Designing a nanobody against a Lachnospiraceae polymerase beta nucleotidyltransferase domain-containing protein

Target sequence: MRTMQLSELQLPERFAKKLRQDMTYLLSYKDIEIKQIILFGSCARGDCKVTSDLDILLITKESIQRQIRGDIASELEEELDQVRTDVVFYSEPIFEQSDSLFIKQVRKDGIIIYNQEGDGGEYHATK

Starting nanobody, numbered sequentially along the chain, as is the target: EVQLVESGGGVVQPGGSLRLSCVASRITDSLVLMAWYRQTPGNQRDWLATIFGSGRTDYADSVKGRFTVSRDNAKNTVYLQMNSLRPEDTALYYCRDNLEGYWGQGTLVTVSS

Predicted complex (target, then binder):
Amino acid sequence: MRTMQLSELQLPERFAKKLRQDMTYLLSYKDIEIKQIILFGSCARGDCKVTSDLDILLITKESIQRQIRGDIASELEEELDQVRTDVVFYSEPIFEQSDSLFIKQVRKDGIIIYNQEGDGGEYHATK
Amino acid sequence: EVQLVESGGGVVQPGGSLRLSCVASRITDSLVLMAWYRQTPGNQRDWLATIFGSGRTDYADSVKGRFTVSRDNAKNTVYLQMNSLRPEDTALYYCRDNLEGYWGQGTLVTVSS
Repeated sequence: MRTMQLSELQLPERFAKKLRQDMTYLLSYKDIEIKQIILFGSCARGDCKVTSDLDILLITKESIQRQIRGDIASELEEELDQVRTDVVFYSEPIFEQSDSLFIKQVRKDGIIIYNQEGDGGEYHATK
Repeated sequence: EVQLVESGGGVVQPGGSLRLSCVASRITDSLVLMAWYRQTPGNQRDWLATIFGSGRTDYADSVKGRFTVSRDNAKNTVYLQMNSLRPEDTALYYCRDNLEGYWGQGTLVTVSS
């Protein structure tokens, strides 16, 4: 699975703008520990159409409460320039153990846009 | 698109303090993964500190307890407060937007008697 910085994603401008808003919200969110954020779906495959949504997988250190998941999902679904973002939640242990068809597809086509423990420290300088 | 400008470097005696600033020139709310690095001639850039949108901070062991990173969103500015400076802290200091992948041009800090 590739890692790319936001400036390297060749998304149409309105999708890049929405994704940047989403990342700002998520990386400002207190009381959760985000391990990875993965772009998947059509925009990760380079097939972003006028009616496409952004699809992200949010991987956290531990499972997060249902209310928090609902709040995050509602915020990301808010449109910016007619773009919405759908979010799927996984804890890191469950993501690492999963062999579901969905996770296999994410591993194939997904793009890591945030990683708490990146090699070399350049993308995110932690631990 | 994002342009980062560091400032506040200069000459200071050992044990002294200095505050660096990193100003993002674009109007954006993407200062959510900002980091400071430093570089001496002939060497790679060394990571020093990161500040997240949440306000969480992380530090390299070499500067932990002496350096503090902070952010002022209203001014689109990230700061590095450097205390108890040592001659080995002499370097060119850079800020980076680690989410977007943009570097500043650097500001020189010299610690000498």

The structures and outcomes below are computed predictions that no experiment has verified.

1. Q: Would F52L, in the binder's CDR2, be a gain or a loss for binding to the target? A: A large predicted gain. Leucine packs against the target's Y114, as phenylalanine did, but the pose shifts and the binder's R56 gains a salt bridge with the target's E33. The smaller side chain may let the loop settle better while keeping a hydrophobic contact. This variant becomes the working design.

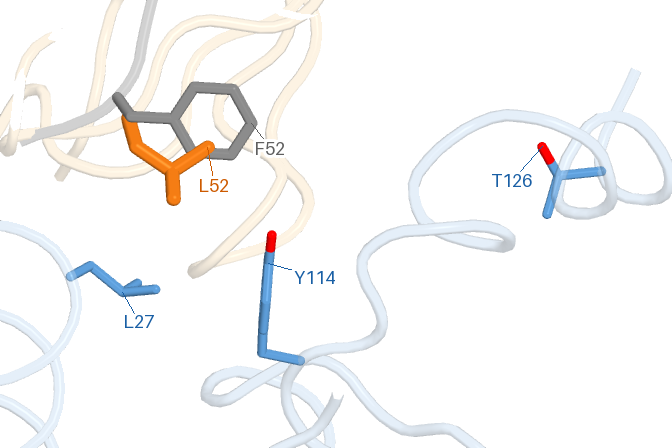
F52L with target residues L27, Y114 and T126, showing the old side chain in gray, the new one in orange and the target's residues in blue. Only one of the repeated predictions is pictured each time, with dashes for its possible hydrogen bonds; the text counts only contacts that most of the models share.

2. Q: What's the likely effect of L33T, in CDR1? A: Likely a large loss in predicted binding. The binder's L33 rests against the target's L27 and Y114, whereas with threonine the model finds no reliable placement for the nanobody. Threonine is shorter and more polar, and probably cannot cover this hydrophobic patch. The working design keeps L33.

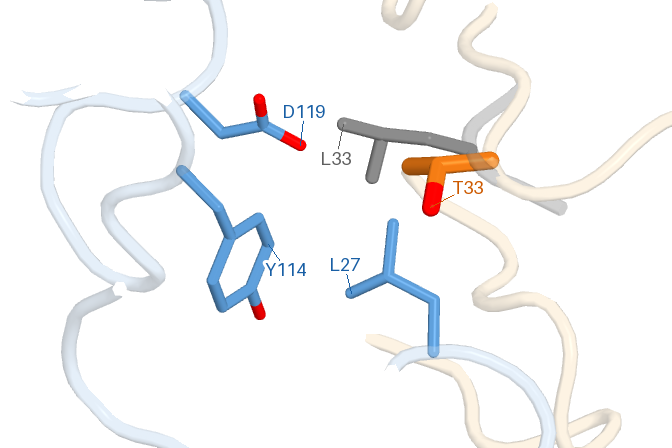
L33T laid onto the earlier design's pose, with target residues L27, Y114 and D119.

3. Q: Is the V32L variant, altered in CDR1, predicted to bind the target more weakly than the working design, or more strongly? A: Much more weakly, most likely. Both side chains touch the target's helical T24 and L27. Nearby, the binder's L33 loses contact with target L27 while its L99 gains it. The contacts do not explain so large a drop, though the longer leucine may fit poorly against the helix. V32 stays.

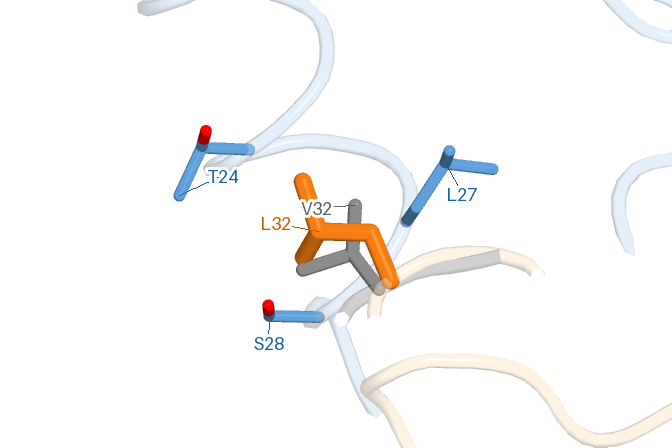
V32L with target residues T24, L27 and S28.

4. Q: Up, down or flat: binding after L33Y in CDR1 together with R96V in CDR3? A: Up, the model predicts. Tyrosine keeps leucine's packing against the target's L27 and Y114 and adds a hydrogen bond to the backbone of its N115. The binder's R96 only grazed the target's Q5 and Y123, and valine makes no lasting contact. The pose shifts, bringing binder W47, D58 and N98 to target G118, Q116 and Q5 respectively, while binder E100 leaves target L6 and binder Y102 leaves target S7. A ring with a polar tip plausibly suits a hydrophobic patch edged by backbone, but neither mutation can be credited alone. Both enter the working design.

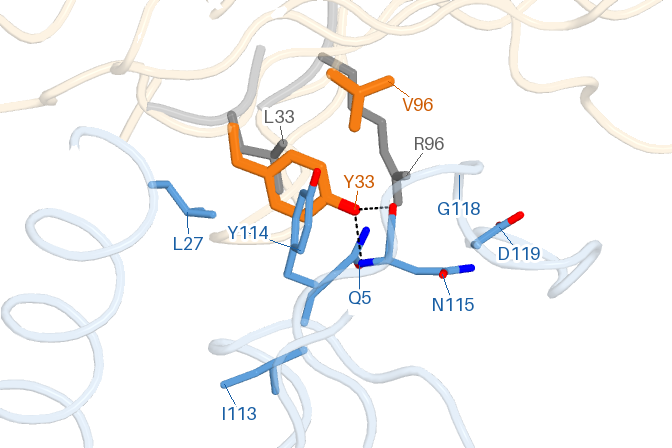
L33Y and R96V with target residues including Q5, L27, Y114 and N115.

5. Q: Does R56K, in CDR2, improve, impair or maintain predicted binding? A: It likely maintains it. Lysine reproduces arginine's packing and salt bridge with the target's E33. The pose shifts, and the binder's D58 trades packing against target Q116 for contact with target G118, including a hydrogen bond to its backbone. Either positive side chain appears adequate here, and the working design retains R56.

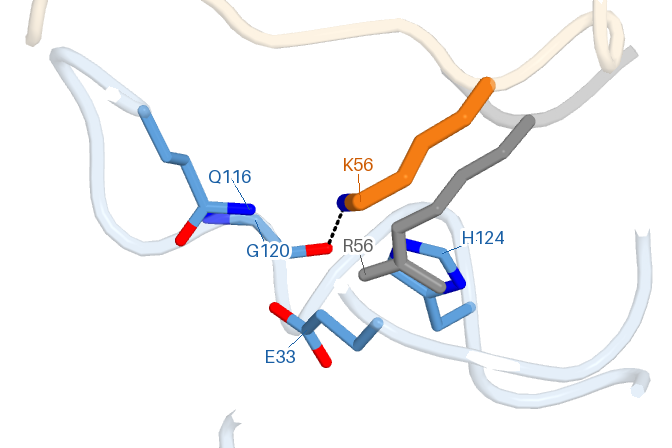
R56K with target residues E33, Q116, G120 and H124.

6. Q: Would L52Q, in CDR2, be a gain or a loss for binding? A: A large loss, by prediction. In the working design, the binder's L52 touches both L27 and Y114 of the target. Glutamine stays against Y114 and hydrogen-bonds to it, but gives up L27. As the pose moves, binder W47 and D58 lose their packing against target G118 and Q116. A polar amide seems a poor substitute for hydrophobic contact here, even with a hydrogen bond. L52 stays.

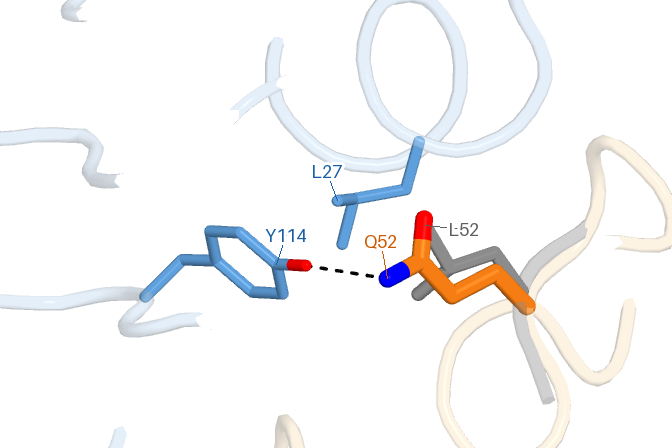
L52Q with target residues L27 and Y114.

7. Q: What's the likely effect of S54L, in CDR2? A: A large predicted loss in binding. Leucine still touches the target's S28 and K30, but the backbone hydrogen bonds from binder positions 53 and 54 to target L27 disappear, as does binder L52's packing against that residue. A bulky side chain at this polar spot may push the loop away from the end of the target's helix. The mutation is dropped.

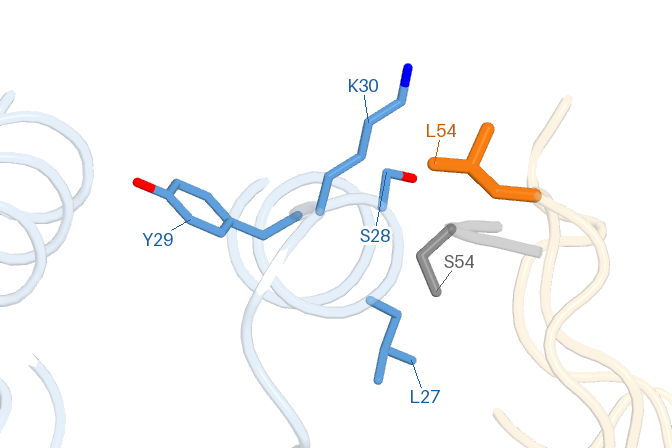
S54L with target residues L27, S28, Y29 and K30.

8. Q: Is the L99Y variant, altered in CDR3, predicted to bind more weakly or more strongly than the working design? A: Far more weakly, in all likelihood. The binder's L99 packs against the target's L6 and M23 and shares a backbone hydrogen bond with L6. Tyrosine keeps all this and adds packing and hydrogen bonds with target R20 and T24, although binder E100 loses its backbone-to-backbone bond with target S7. The added contacts do not account for the result, and perhaps the ring is too large to sit comfortably. L99 stays.

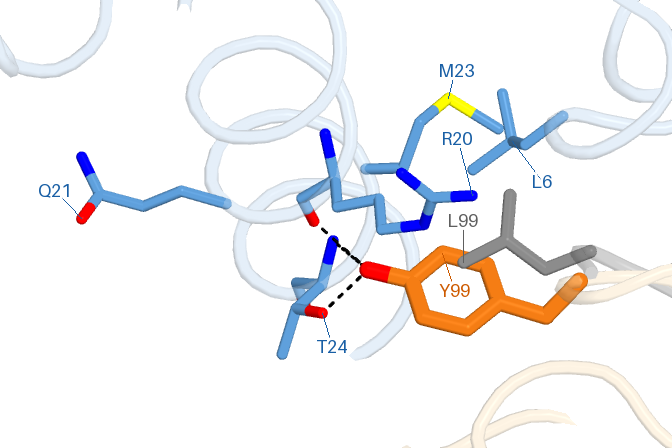
L99Y with target residues L6, R20, Q21, M23 and T24.

9. Q: Up, down or flat: binding after D58E in CDR2 together with E100Y in CDR3? A: Flat, as modelled. Glutamate at 58 keeps aspartate's hydrogen bond and packing with the target's Q116, but comes near the like-charged target E33. Tyrosine at 100 still touches target R20, without glutamate's salt bridge to it or the hydrogen bonds to target S7. Binder Y33 and L99 lose their hydrogen bonds to target N115 and L6 but gain packing against target M23 and R20, respectively. New packing may offset the lost polar contacts. Neither mutation is carried forward.

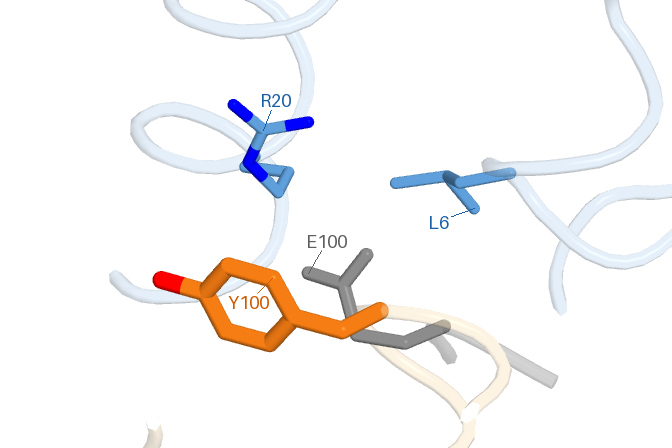
E100Y with target residues L6 and R20.

10. Q: Does D58E on its own improve, impair or maintain computed binding? A: It likely maintains it. The longer acid again holds on to the target's Q116, and its approach to target E33 has no evident net cost. Read alongside round 9, this suggests that E100Y is also roughly neutral, so the salt bridge to target R20 may be dispensable. The working design keeps D58.

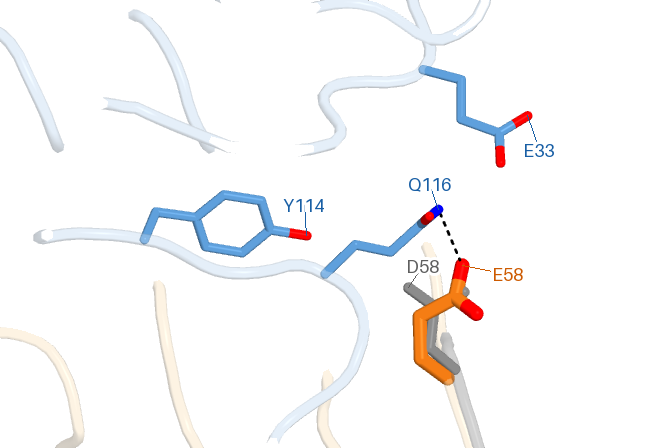
D58E with target residues E33, Y114 and Q116.

11. Q: Would Y33K in CDR1, paired with G101A in CDR3, be a gain or a loss for binding? A: A large computed loss. The binder's Y33 lies against the target's L27 and Y114 and bonds to the backbone of its N115, while binder G101 only brushes target Q5 and S7. The variant has no dependable pose. A charge on the hydrophobic patch is a plausible cause, in keeping with round 2, but alanine could also disturb a loop shape that needs glycine. Both mutations are discarded.

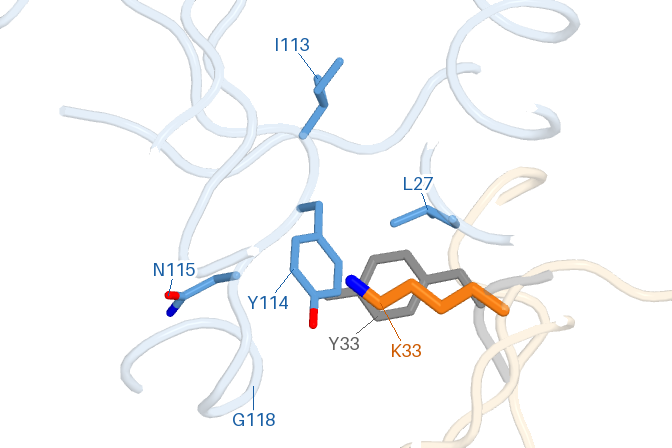
Y33K laid onto the earlier design's pose, with target residues L27, I113, Y114, N115 and G118.

12. Q: What's the likely effect of D58N, in CDR2? A: Likely a loss in binding, as modelled. Asparagine still touches the target's Q116 but lacks aspartate's hydrogen bond to it, and binder E100 loses its backbone-to-backbone bond with target S7. Since glutamate is tolerated and the neutral amide fares worse, a carboxylate seems the better partner for this glutamine. D58 stays.

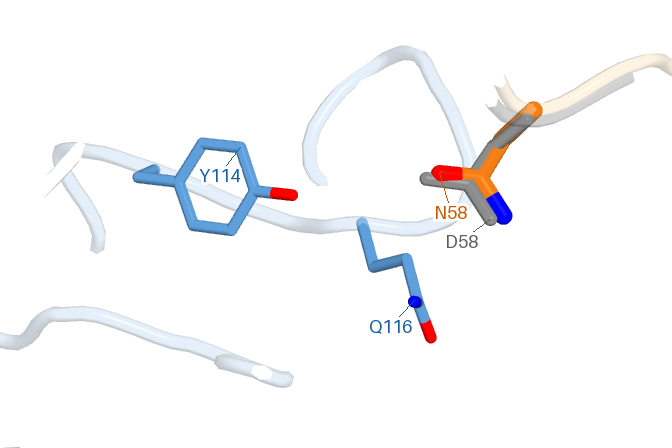
D58N with target residues Y114 and Q116.

13. Q: Now that the working design carries Y33 and V96, is its V32L variant expected to bind more weakly or more strongly? A: Much more weakly, most likely. This time leucine touches the target's T24 but not its L27. Over in CDR3, binder N98 loses its hydrogen bond to target Q5, and binder E100 its backbone-to-backbone bond with target S7. A drop in both backgrounds suggests that this spot prefers valine's compact shape, and V32 is retained.

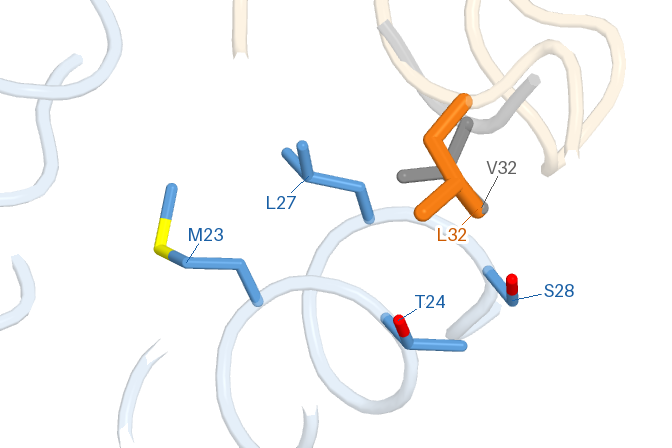
V32L with target residues M23, T24, L27 and S28.

14. Q: Up, down or flat: binding after V32L combined with E100Y? A: Sharply down, by prediction. Leucine at 32 keeps both of valine's target partners, T24 and L27. Tyrosine at 100 touches target L6 and R20 and retains one hydrogen bond to target S7, but has no salt bridge. Binder L52 and N98 lose their contacts with target L27 and Q5. Because V32L alone causes a large predicted loss, it is the probable cause, and E100Y does not rescue it. The working design is unchanged.

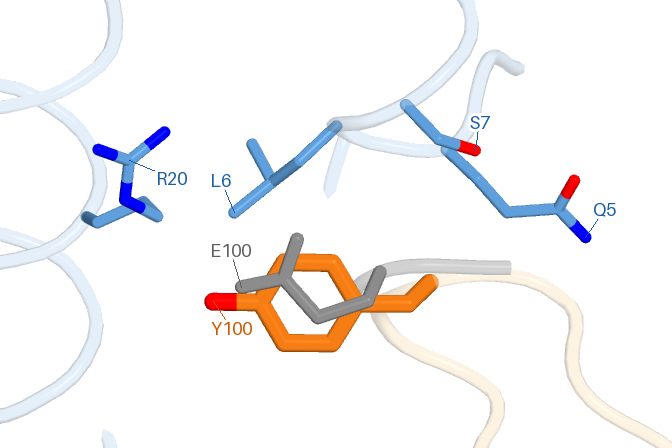
E100Y with target residues Q5, L6, S7 and R20.

15. Q: Does S54T, in CDR2, improve, impair or maintain predicted binding? A: It likely maintains it. Threonine packs against the target's S28 and K30 as serine does. The backbone bonds from binder positions 53 and 54 to target L27 vanish, along with binder Y33's bond to target N115. Losing those backbone bonds therefore seems insufficient to explain round 7, where leucine's bulk and the lost packing of binder L52 may matter more. S54 stays.

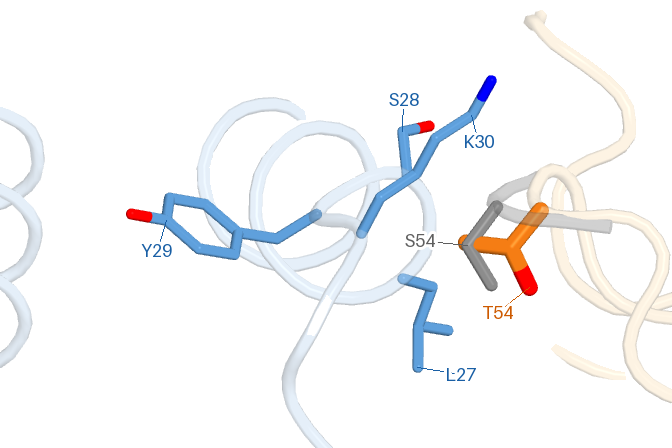
S54T with target residues L27, S28, Y29 and K30.

16. Q: Would Y33L in CDR1, together with S54D in CDR2, be a gain or a loss for binding? A: A large predicted loss. Leucine at 33 keeps only the target's Y114, giving up its L27 and N115. Aspartate at 54 retains the backbone bond to target L27 and contact with target S28, but leaves target K30 despite their opposite charges. The pose shifts, separating binder W47 from target E117 and G118, and binder L52 from target L27. Either mutation could be responsible, and neither is kept.

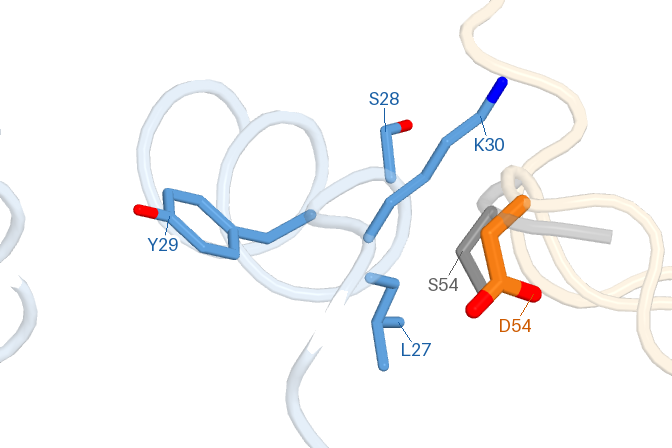
S54D with target residues L27, S28, Y29 and K30.

The best design overall comes from round 4. It carries F52L, L33Y and R96V, has a confidently modelled interface, and is predicted to bind far better than the starting nanobody.

Final sequence: EVQLVESGGGVVQPGGSLRLSCVASRITDSLVYMAWYRQTPGNQRDWLATILGSGRTDYADSVKGRFTVSRDNAKNTVYLQMNSLRPEDTALYYCVDNLEGYWGQGTLVTVSS

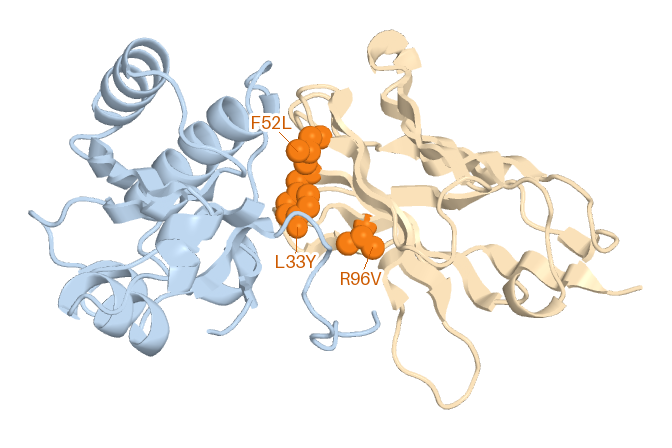
The whole final complex, with the target in pale blue, the binder in pale orange and the side chains that differ from the start as orange spheres.

The predictions favor a closely fitted hydrophobic center over the target's L27 and Y114. On the binder, that means compact valine at 32, leucine at 52, and a large, mostly nonpolar residue at 33, where tyrosine (adopted together with V96) also reaches the backbone of target N115. Leucine at binder position 99 supplies further packing against target L6 and M23.

Around this center, the predictions favor a small, neutral serine or threonine at binder position 54 and an acid at 58 for target Q116. Arginine and lysine serve equally at binder position 56, opposite target E33, while position 100 appears to accept either glutamate or tyrosine beside target R20.

They disfavor enlarging binder positions 32 or 54 to leucine or 99 to tyrosine, placing threonine at 33 or glutamine at 52, and replacing the acid at 58 with asparagine. Lysine at 33 and aspartate at 54 are also suspect, though each appears only alongside another mutation. On this target, the model seems to reward side chains that fit more than it rewards extra contacts.